# Nanobody Edits at the Surface of a Rhizobiaceae Toxin

The target is a toxin from Rhizobiaceae: MAEIRLSPAARQDFLEIGDYTRDRWSEDQAERYLRQILAMIGEIGVHPFSGSEVPSLRPGYRRRRCGSHLIFYVILEDSMVEVVRIIHERADYLGKLDD

The starting nanobody, numbered sequentially along its chain, is: QVQLVESGGGLVQAGGSLRLSCAASGLISSIQAPAWFRRAPGKEREFVAAITWGVGTTYYADSVKGRFTISRDHAKNTVSLQMNSLRPEDTAVYYCAAGSSVSYVFGGEDNRYAYWGQGTRVTVSA

Folding the sequences together gives this model.
Amino acid sequence: MAEIRLSPAARQDFLEIGDYTRDRWSEDQAERYLRQILAMIGEIGVHPFSGSEVPSLRPGYRRRRCGSHLIFYVILEDSMVEVVRIIHERADYLGKLDD
Amino acid sequence: QVQLVESGGGLVQAGGSLRLSCAASGLISSIQAPAWFRRAPGKEREFVAAITWGVGTTYYADSVKGRFTISRDHAKNTVSLQMNSLRPEDTAVYYCAAGSSVSYVFGGEDNRYAYWGQGTRVTVSA
Repeated sequence: MAEIRLSPAARQDFLEIGDYTRDRWSEDQAERYLRQILAMIGEIGVHPFSGSEVPSLRPGYRRRRCGSHLIFYVILEDSMVEVVRIIHERADYLGKLDD
Repeated sequence: QVQLVESGGGLVQAGGSLRLSCAASGLISSIQAPAWFRRAPGKEREFVAAITWGVGTTYYADSVKGRFTISRDHAKNTVSLQMNSLRPEDTAVYYCAAGSSVSYVFGGEDNRYAYWGQGTRVTVSA
């Protein structure tokens, strides 16, 4: 099982998803959705190679869908997974991945 | 109610290491994302690191990334902070915190944490 950490950008994405969901629906729905995202991040730690490679974006990046969002991550040495971004599936994430 | 008790603070020379421990008791099932905060003399309390209780996803403040490691132990109901390469600016009282929501855990406001320990003092001498 790989160790999992969030990049600063992914941490900010996570908080913004929570804020958006809370404002749009409710505190309870935001909590449930964020837990769903955390659960998928945990599954990535168990099966780091399960995500689709995205060579057209950047070498080494992989992605996995969770709800309406894509979790972008890299597999680092020593069985470390870093979640790089968590971006809405309909967003222009090509520009965001360069940040 | 959850009770949090920190231990492991002390005096250490710059470049040294300390390991803090936070023991949780009471209604443990309400802990979702424990975190460490610190308060340096004359400053506001600031976030240090957090870890989700379940899957172990971590996040660190930039000032400690690469030097500190947060971990949790389900069997002992503890959260630990391994502090390496300590600097005088790491001198602070360190607090363990926990809450039942994951919405704000990674760098959210400290007012979102329901449970706090009494703090353990860490002094790093030049």

All structures and binding effects described here come from computation rather than measurement.

## CDR3 near target Arg22

The first mutant changes binder Ser103 to Arg, and its predicted binding is lower than that of the starting design, which serves as the reference. This CDR3 serine only grazes a helical patch that includes target Arg22, Glu27 and Glu31. Arginine might seem suited to the glutamates, but the mutant cannot be placed reliably on the target, so its contacts offer no explanation. The edit is discarded.

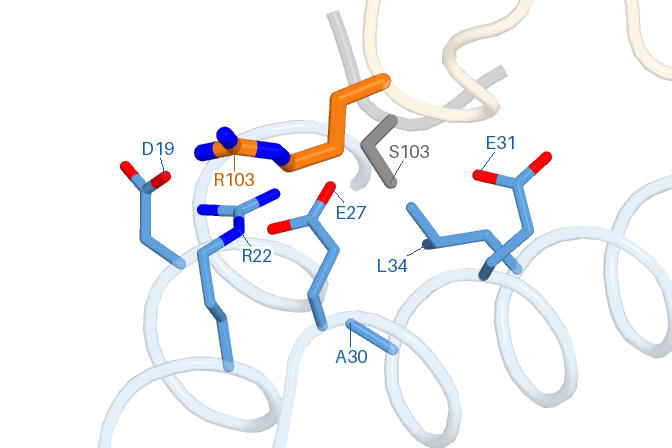
Ser103 to Arg is overlaid on the reference pose, with the old side chain gray, the new one orange, and target residues including Arg22, Glu27 and Glu31 blue. Dashes in these pictures mark polar contacts in a single prediction; a bond that most other predictions lack is treated as absent in the text.

Introduced into this binder, Tyr104 to Glu is a setback for modelled binding. The tyrosine rests against target Arg22 and hydrogen bonds to it. Glutamate could pair with that charge but lacks the ring's broad surface, a possible explanation that the mutant's uncertain pose leaves unconfirmed. Tyr104 stays.

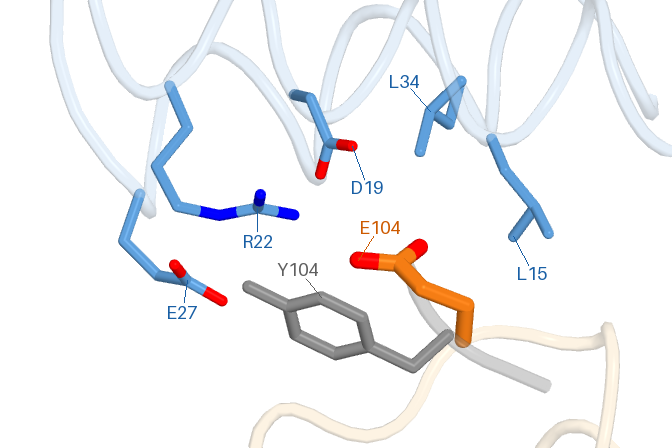
Tyr104 to Glu is overlaid on the reference pose beside target Leu15, Asp19 and Arg22.

## CDR2 and the target strand

Following the edit of binder Thr57 to Ile, the nanobody is expected to bind more tightly. Threonine touches Ile4 and Leu6 on a target strand; isoleucine keeps both and also reaches helical Leu38 and Ile41. Although binder Phe106 loses contact with target Leu38, the larger nonpolar side chain probably fills this hydrophobic site better. This mutant becomes the reference.

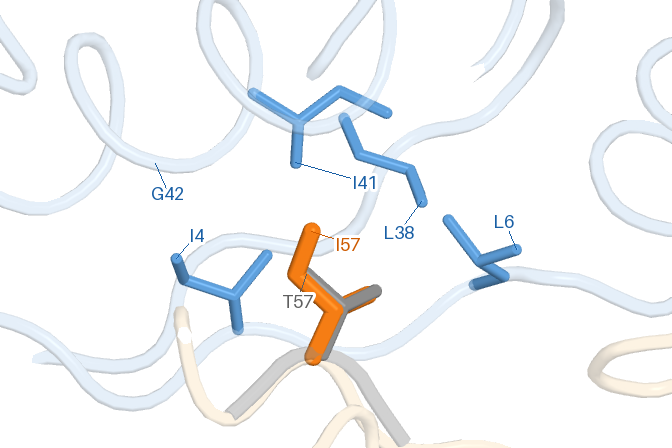
Thr57 to Ile is shown among target Ile4, Leu6, Leu38 and Ile41.

## Around target Arg11 and Glu31

The mutant combining binder Tyr59 to Ala and Ser103 to Asp is predicted to bind worse and is dropped. In the reference, Tyr59 lies against target Leu6, Pro8 and Arg11, while Ser103 now hydrogen bonds to target Arg22 and Glu31. Removing the ring or placing an acid near Glu31 could each be costly, but no dependable pose emerges and the effects cannot be separated.

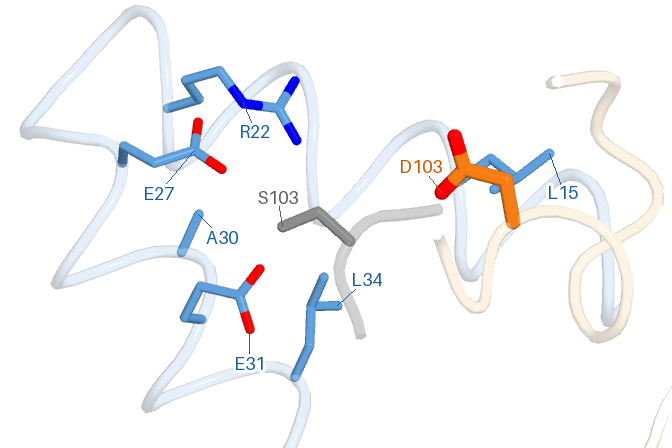
Ser103 to Asp is overlaid on the reference pose near target Arg22, Glu27 and Glu31.

If binder Ser101 and Gly107 are both edited to Tyr, computed binding is far weaker. Ser101 hydrogen bonds to target Glu31, and the Gly107 backbone to target Arg11. Two bulky rings may disrupt the seating of CDR3, although the mutant's placement is too uncertain to tell. The reference stands.

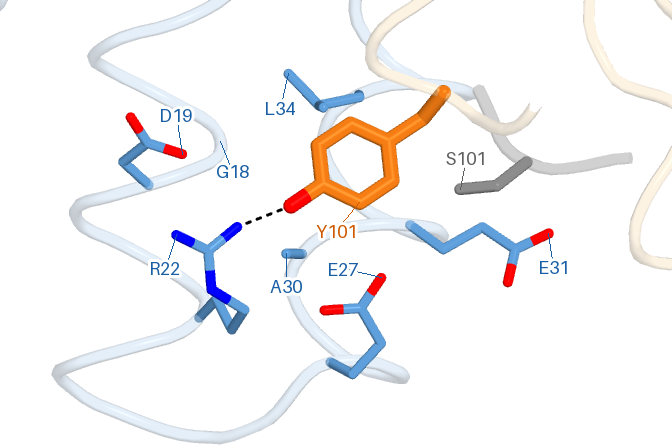
Ser101 to Tyr is shown with target Arg22, Glu27, Glu31 and Leu34.

For binder Ser100 to Asp, predicted binding is about steady. Serine brushes target Arg35, whereas aspartate brushes Glu31, and binder Val105 loses contact with target Phe14. The position seems too peripheral for its charge to matter much, and serine is retained.

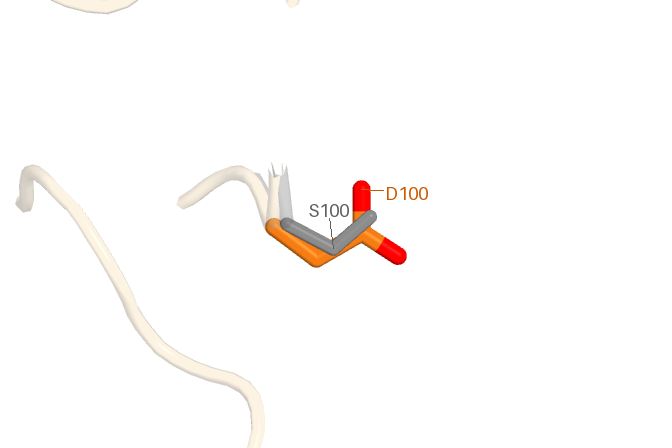
Ser100 to Asp is shown with no target residue close enough to draw.

## CDR3 along the target helices

Introduced together, binder Ser103 to Arg and Gly107 to Thr are a large improvement for predicted binding. Arg103 replaces serine's hydrogen bonds with a salt bridge to target Glu27 and packing against Gly18 and Leu34, despite the nearby positive charge of target Arg22. Position 107 trades its backbone bond to target Arg11 for contact with Leu15. Elsewhere, binder Val55 and Phe106 gain target Leu38 and binder Tyr104 gains Leu15, while CDR2 loses some of its hold on the target strand.

Arg103 alone is unfavorable in the starting design, so its value apparently depends on its surroundings, perhaps Thr107, Ile57 or both. The pair shares the credit and enters the reference.

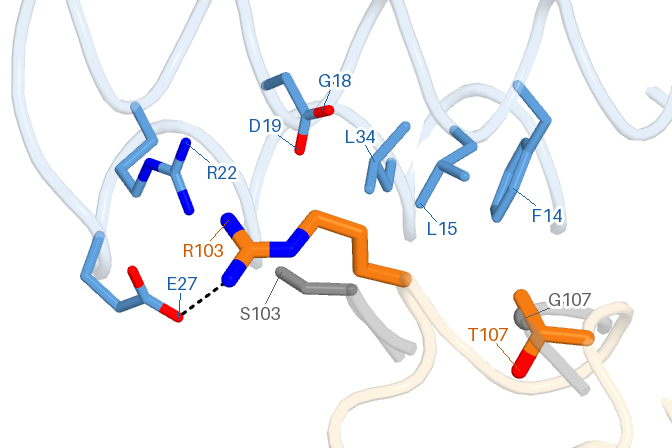
Ser103 to Arg and Gly107 to Thr are shown with target Leu15, Gly18, Arg22, Glu27 and Leu34.

Following the edit of binder Arg103 to Tyr, the nanobody is expected to bind less tightly. Tyrosine packs broadly and hydrogen bonds to target Gly18, Asp19, Arg22 and Glu31, but forfeits the Glu27 salt bridge. Binder Thr52 and Ile57 also lose target Leu38, and binder Tyr104 loses Leu15. The new bonds apparently fail to repay these losses, and Arg103 stays.

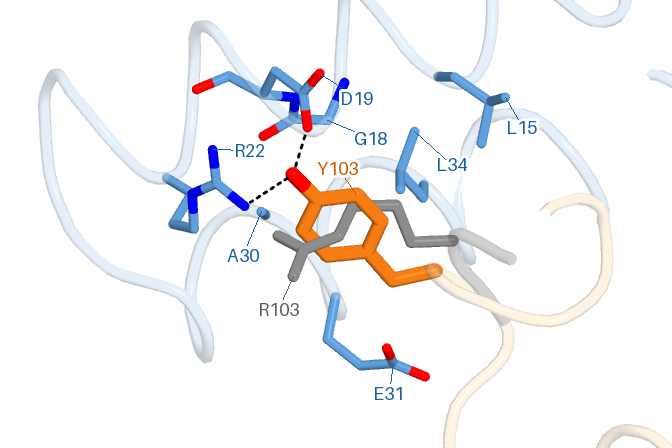
Arg103 to Tyr is shown beside target Gly18, Asp19, Arg22 and Glu31.

The mutant with binder Gly99 to Ser is predicted to bind better and becomes the reference. Neither residue makes a lasting contact with the target, but binder Val102 gains a backbone hydrogen bond to target Glu31 and packing against Arg35. Serine is less flexible than glycine and may help indirectly by steadying CDR3.

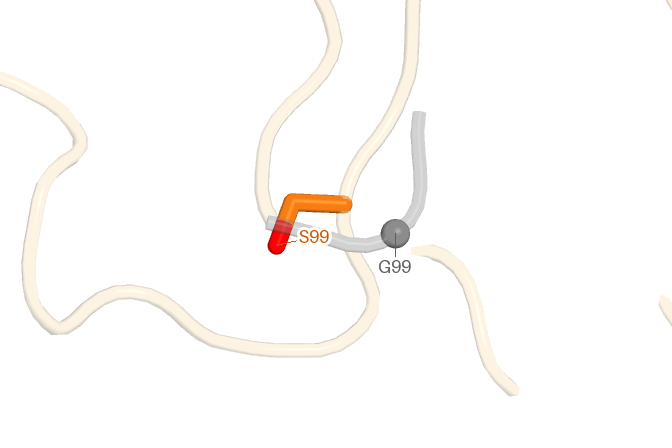
Gly99 to Ser is shown with no target residue close enough to draw.

## The nonpolar surfaces at target Leu38 and Leu15

If binder Thr52 is edited to Glu, modelled binding is far weaker. Both side chains touch target Leu38, so the edit probably puts a charge against a surface that cannot compensate for its lost water. Despite some new contacts nearby, binder Ile57 loses Leu38 and binder Ser101 loses its bond to target Glu31. Thr52 is kept.

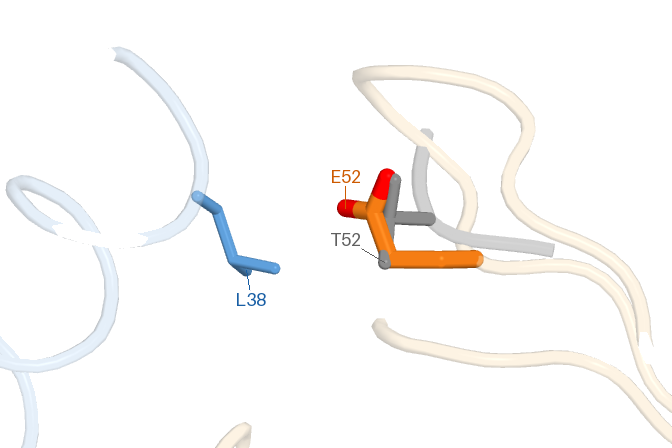
Thr52 to Glu is shown beside target Leu38.

For binder Ile57 to Tyr, predicted binding is much lower. Isoleucine spans target Ile4, Leu38 and Ile41, whereas tyrosine holds only Ile4; binder Val102 also loses target Arg35. The long, flat ring seems a poor match for the space between strand and helix, and the edit is rejected.

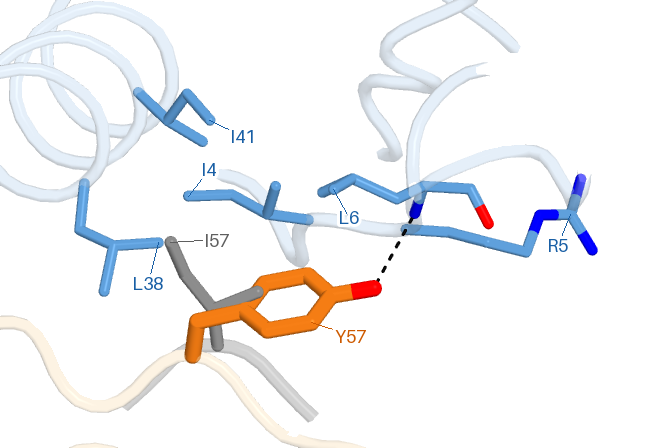
Ile57 to Tyr is shown among target Ile4, Leu6, Leu38 and Ile41.

Introduced together, binder Val102 to Phe and Phe106 to Tyr are a large setback for computed binding. Position 102 loses target Leu34 and its backbone bond to Glu31. Tyr106 keeps target Leu6, Arg11 and Phe14 but loses Leu38, as do binder Thr52 and Ile57. Added bulk may pry this cluster apart, though neither edit can be blamed alone. Both are discarded.

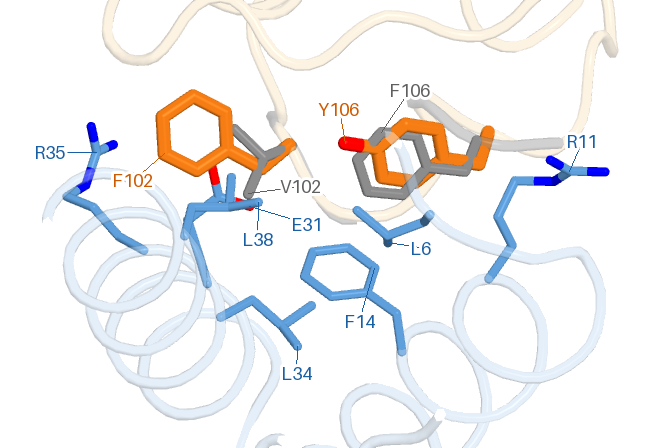
Val102 to Phe and Phe106 to Tyr are shown with target Leu6, Arg11, Phe14, Leu34 and Leu38.

Following the edit of binder Thr107 to Ser, the nanobody is predicted to bind less tightly. Both residues contact target Leu15, so the contacts do not explain the difference. Threonine's extra methyl group may cover the leucine better or restrain the loop, and Thr107 remains.

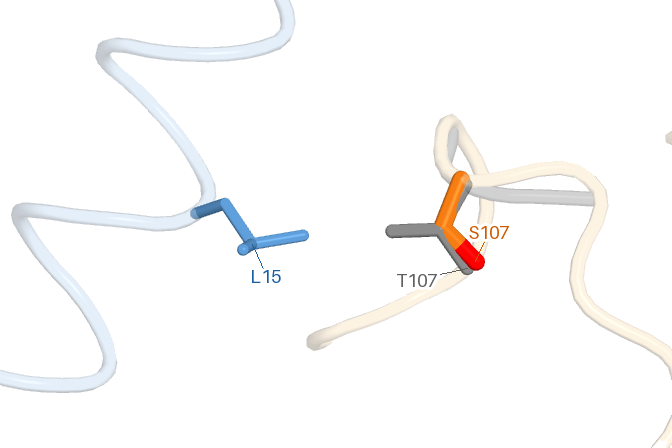
Thr107 to Ser is shown beside target Leu15.

The mutant with binder Ile57 to Ser is expected to bind worse and is set aside. Serine scarcely reaches target Ile4, Leu38 and Ile41, all of which isoleucine packs against. Taken with threonine and tyrosine, this suggests that the site prefers a nonpolar side chain of intermediate size.

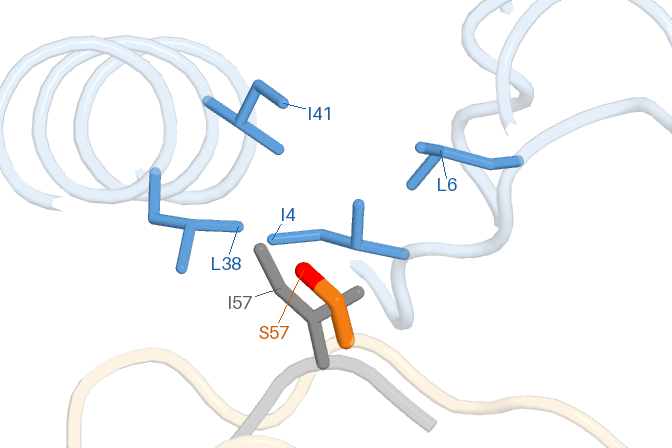
Ile57 to Ser is shown among target Ile4, Leu6, Leu38 and Ile41.

## CDR3 beside target Glu31 and Arg35

If binder Val102 and Arg103 are both edited to Ser, predicted binding is far weaker. Both serines hydrogen bond to target Glu31, and Ser103 also to Arg22. However, valine's packing against target Leu34, Arg35 and Leu38 disappears, as do the salt bridges that arginine now makes with target Asp19 and Glu27. Small polar groups apparently cannot offset the combined loss, and the reference is unchanged.

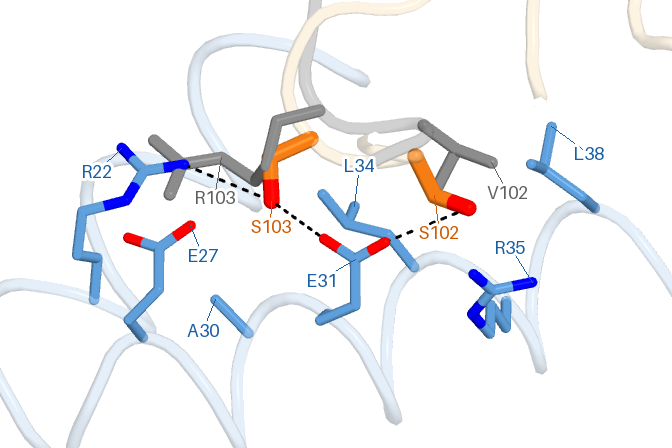
Val102 to Ser and Arg103 to Ser are shown with target Arg22, Glu27, Glu31, Leu34 and Leu38.

For binder Ser100 to Trp, modelled binding is about the same. Either residue only skims target Glu31 and Arg35, and a new contact between binder Arg103 and target Arg22 brings no evident benefit. The position again appears peripheral, and serine stays.

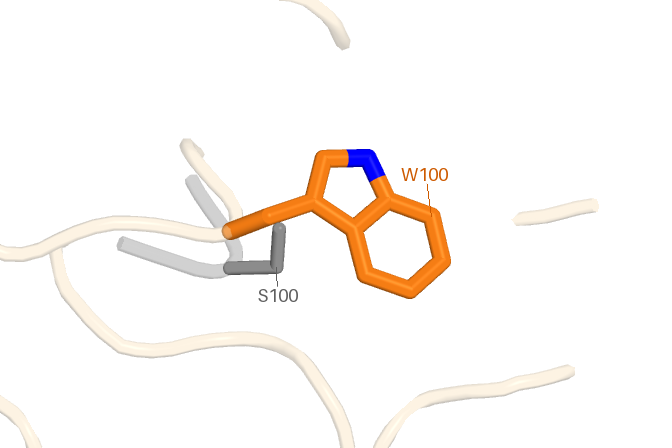
Ser100 to Trp is shown with no target residue close enough to draw.

## The interface as a whole

The best design carries Thr57 to Ile, Gly99 to Ser, Ser103 to Arg and Gly107 to Thr. It is predicted to bind far better than the start, with a confidently modelled interface.

Its sequence is: QVQLVESGGGLVQAGGSLRLSCAASGLISSIQAPAWFRRAPGKEREFVAAITWGVGITYYADSVKGRFTISRDHAKNTVSLQMNSLRPEDTAVYYCAASSSVRYVFTGEDNRYAYWGQGTRVTVSA

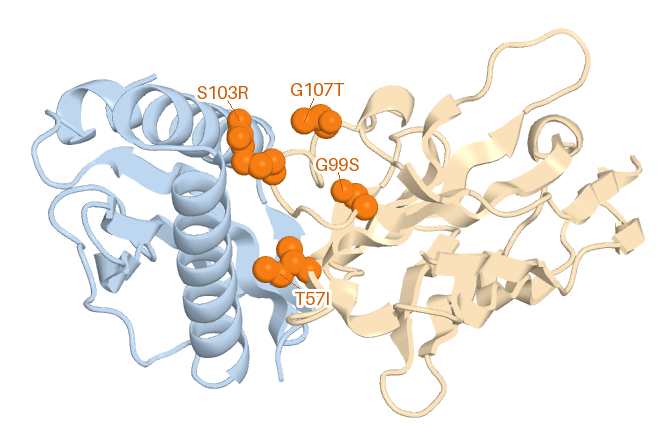
The final complex shows the target in pale blue and the binder in pale orange, with side chains that differ from the start as orange spheres.

The predictions favor a binder that covers the nonpolar surface around target Leu38 with closely fitted side chains. Binder Ile57 bridges strand and helix, supported by Thr52 and Val55. Val102 lies against target Leu34, Arg35 and Leu38, and Phe106 reaches target Leu6, Arg11 and Phe14. Binder Tyr59 adds a ring against Arg11, while Tyr104 and Thr107 cover target Leu15.

On the polar side, they favor a hydrogen bond from binder Ser101 to target Glu31 and, in the presence of Ile57 and Thr107, an arginine at 103 that reaches target Asp19 and Glu27. Serine is preferred to glycine at binder position 99, probably for loop shape, while position 100 tolerates both an acid and a large ring. The predictions disfavor glutamate at 52 or 104, tyrosine or serine at 57, and serine in place of Thr107. They also disfavor paired increases in bulk at 101 and 107 or at 102 and 106, and extra hydrogen bonds gained at the expense of packing and salt bridges.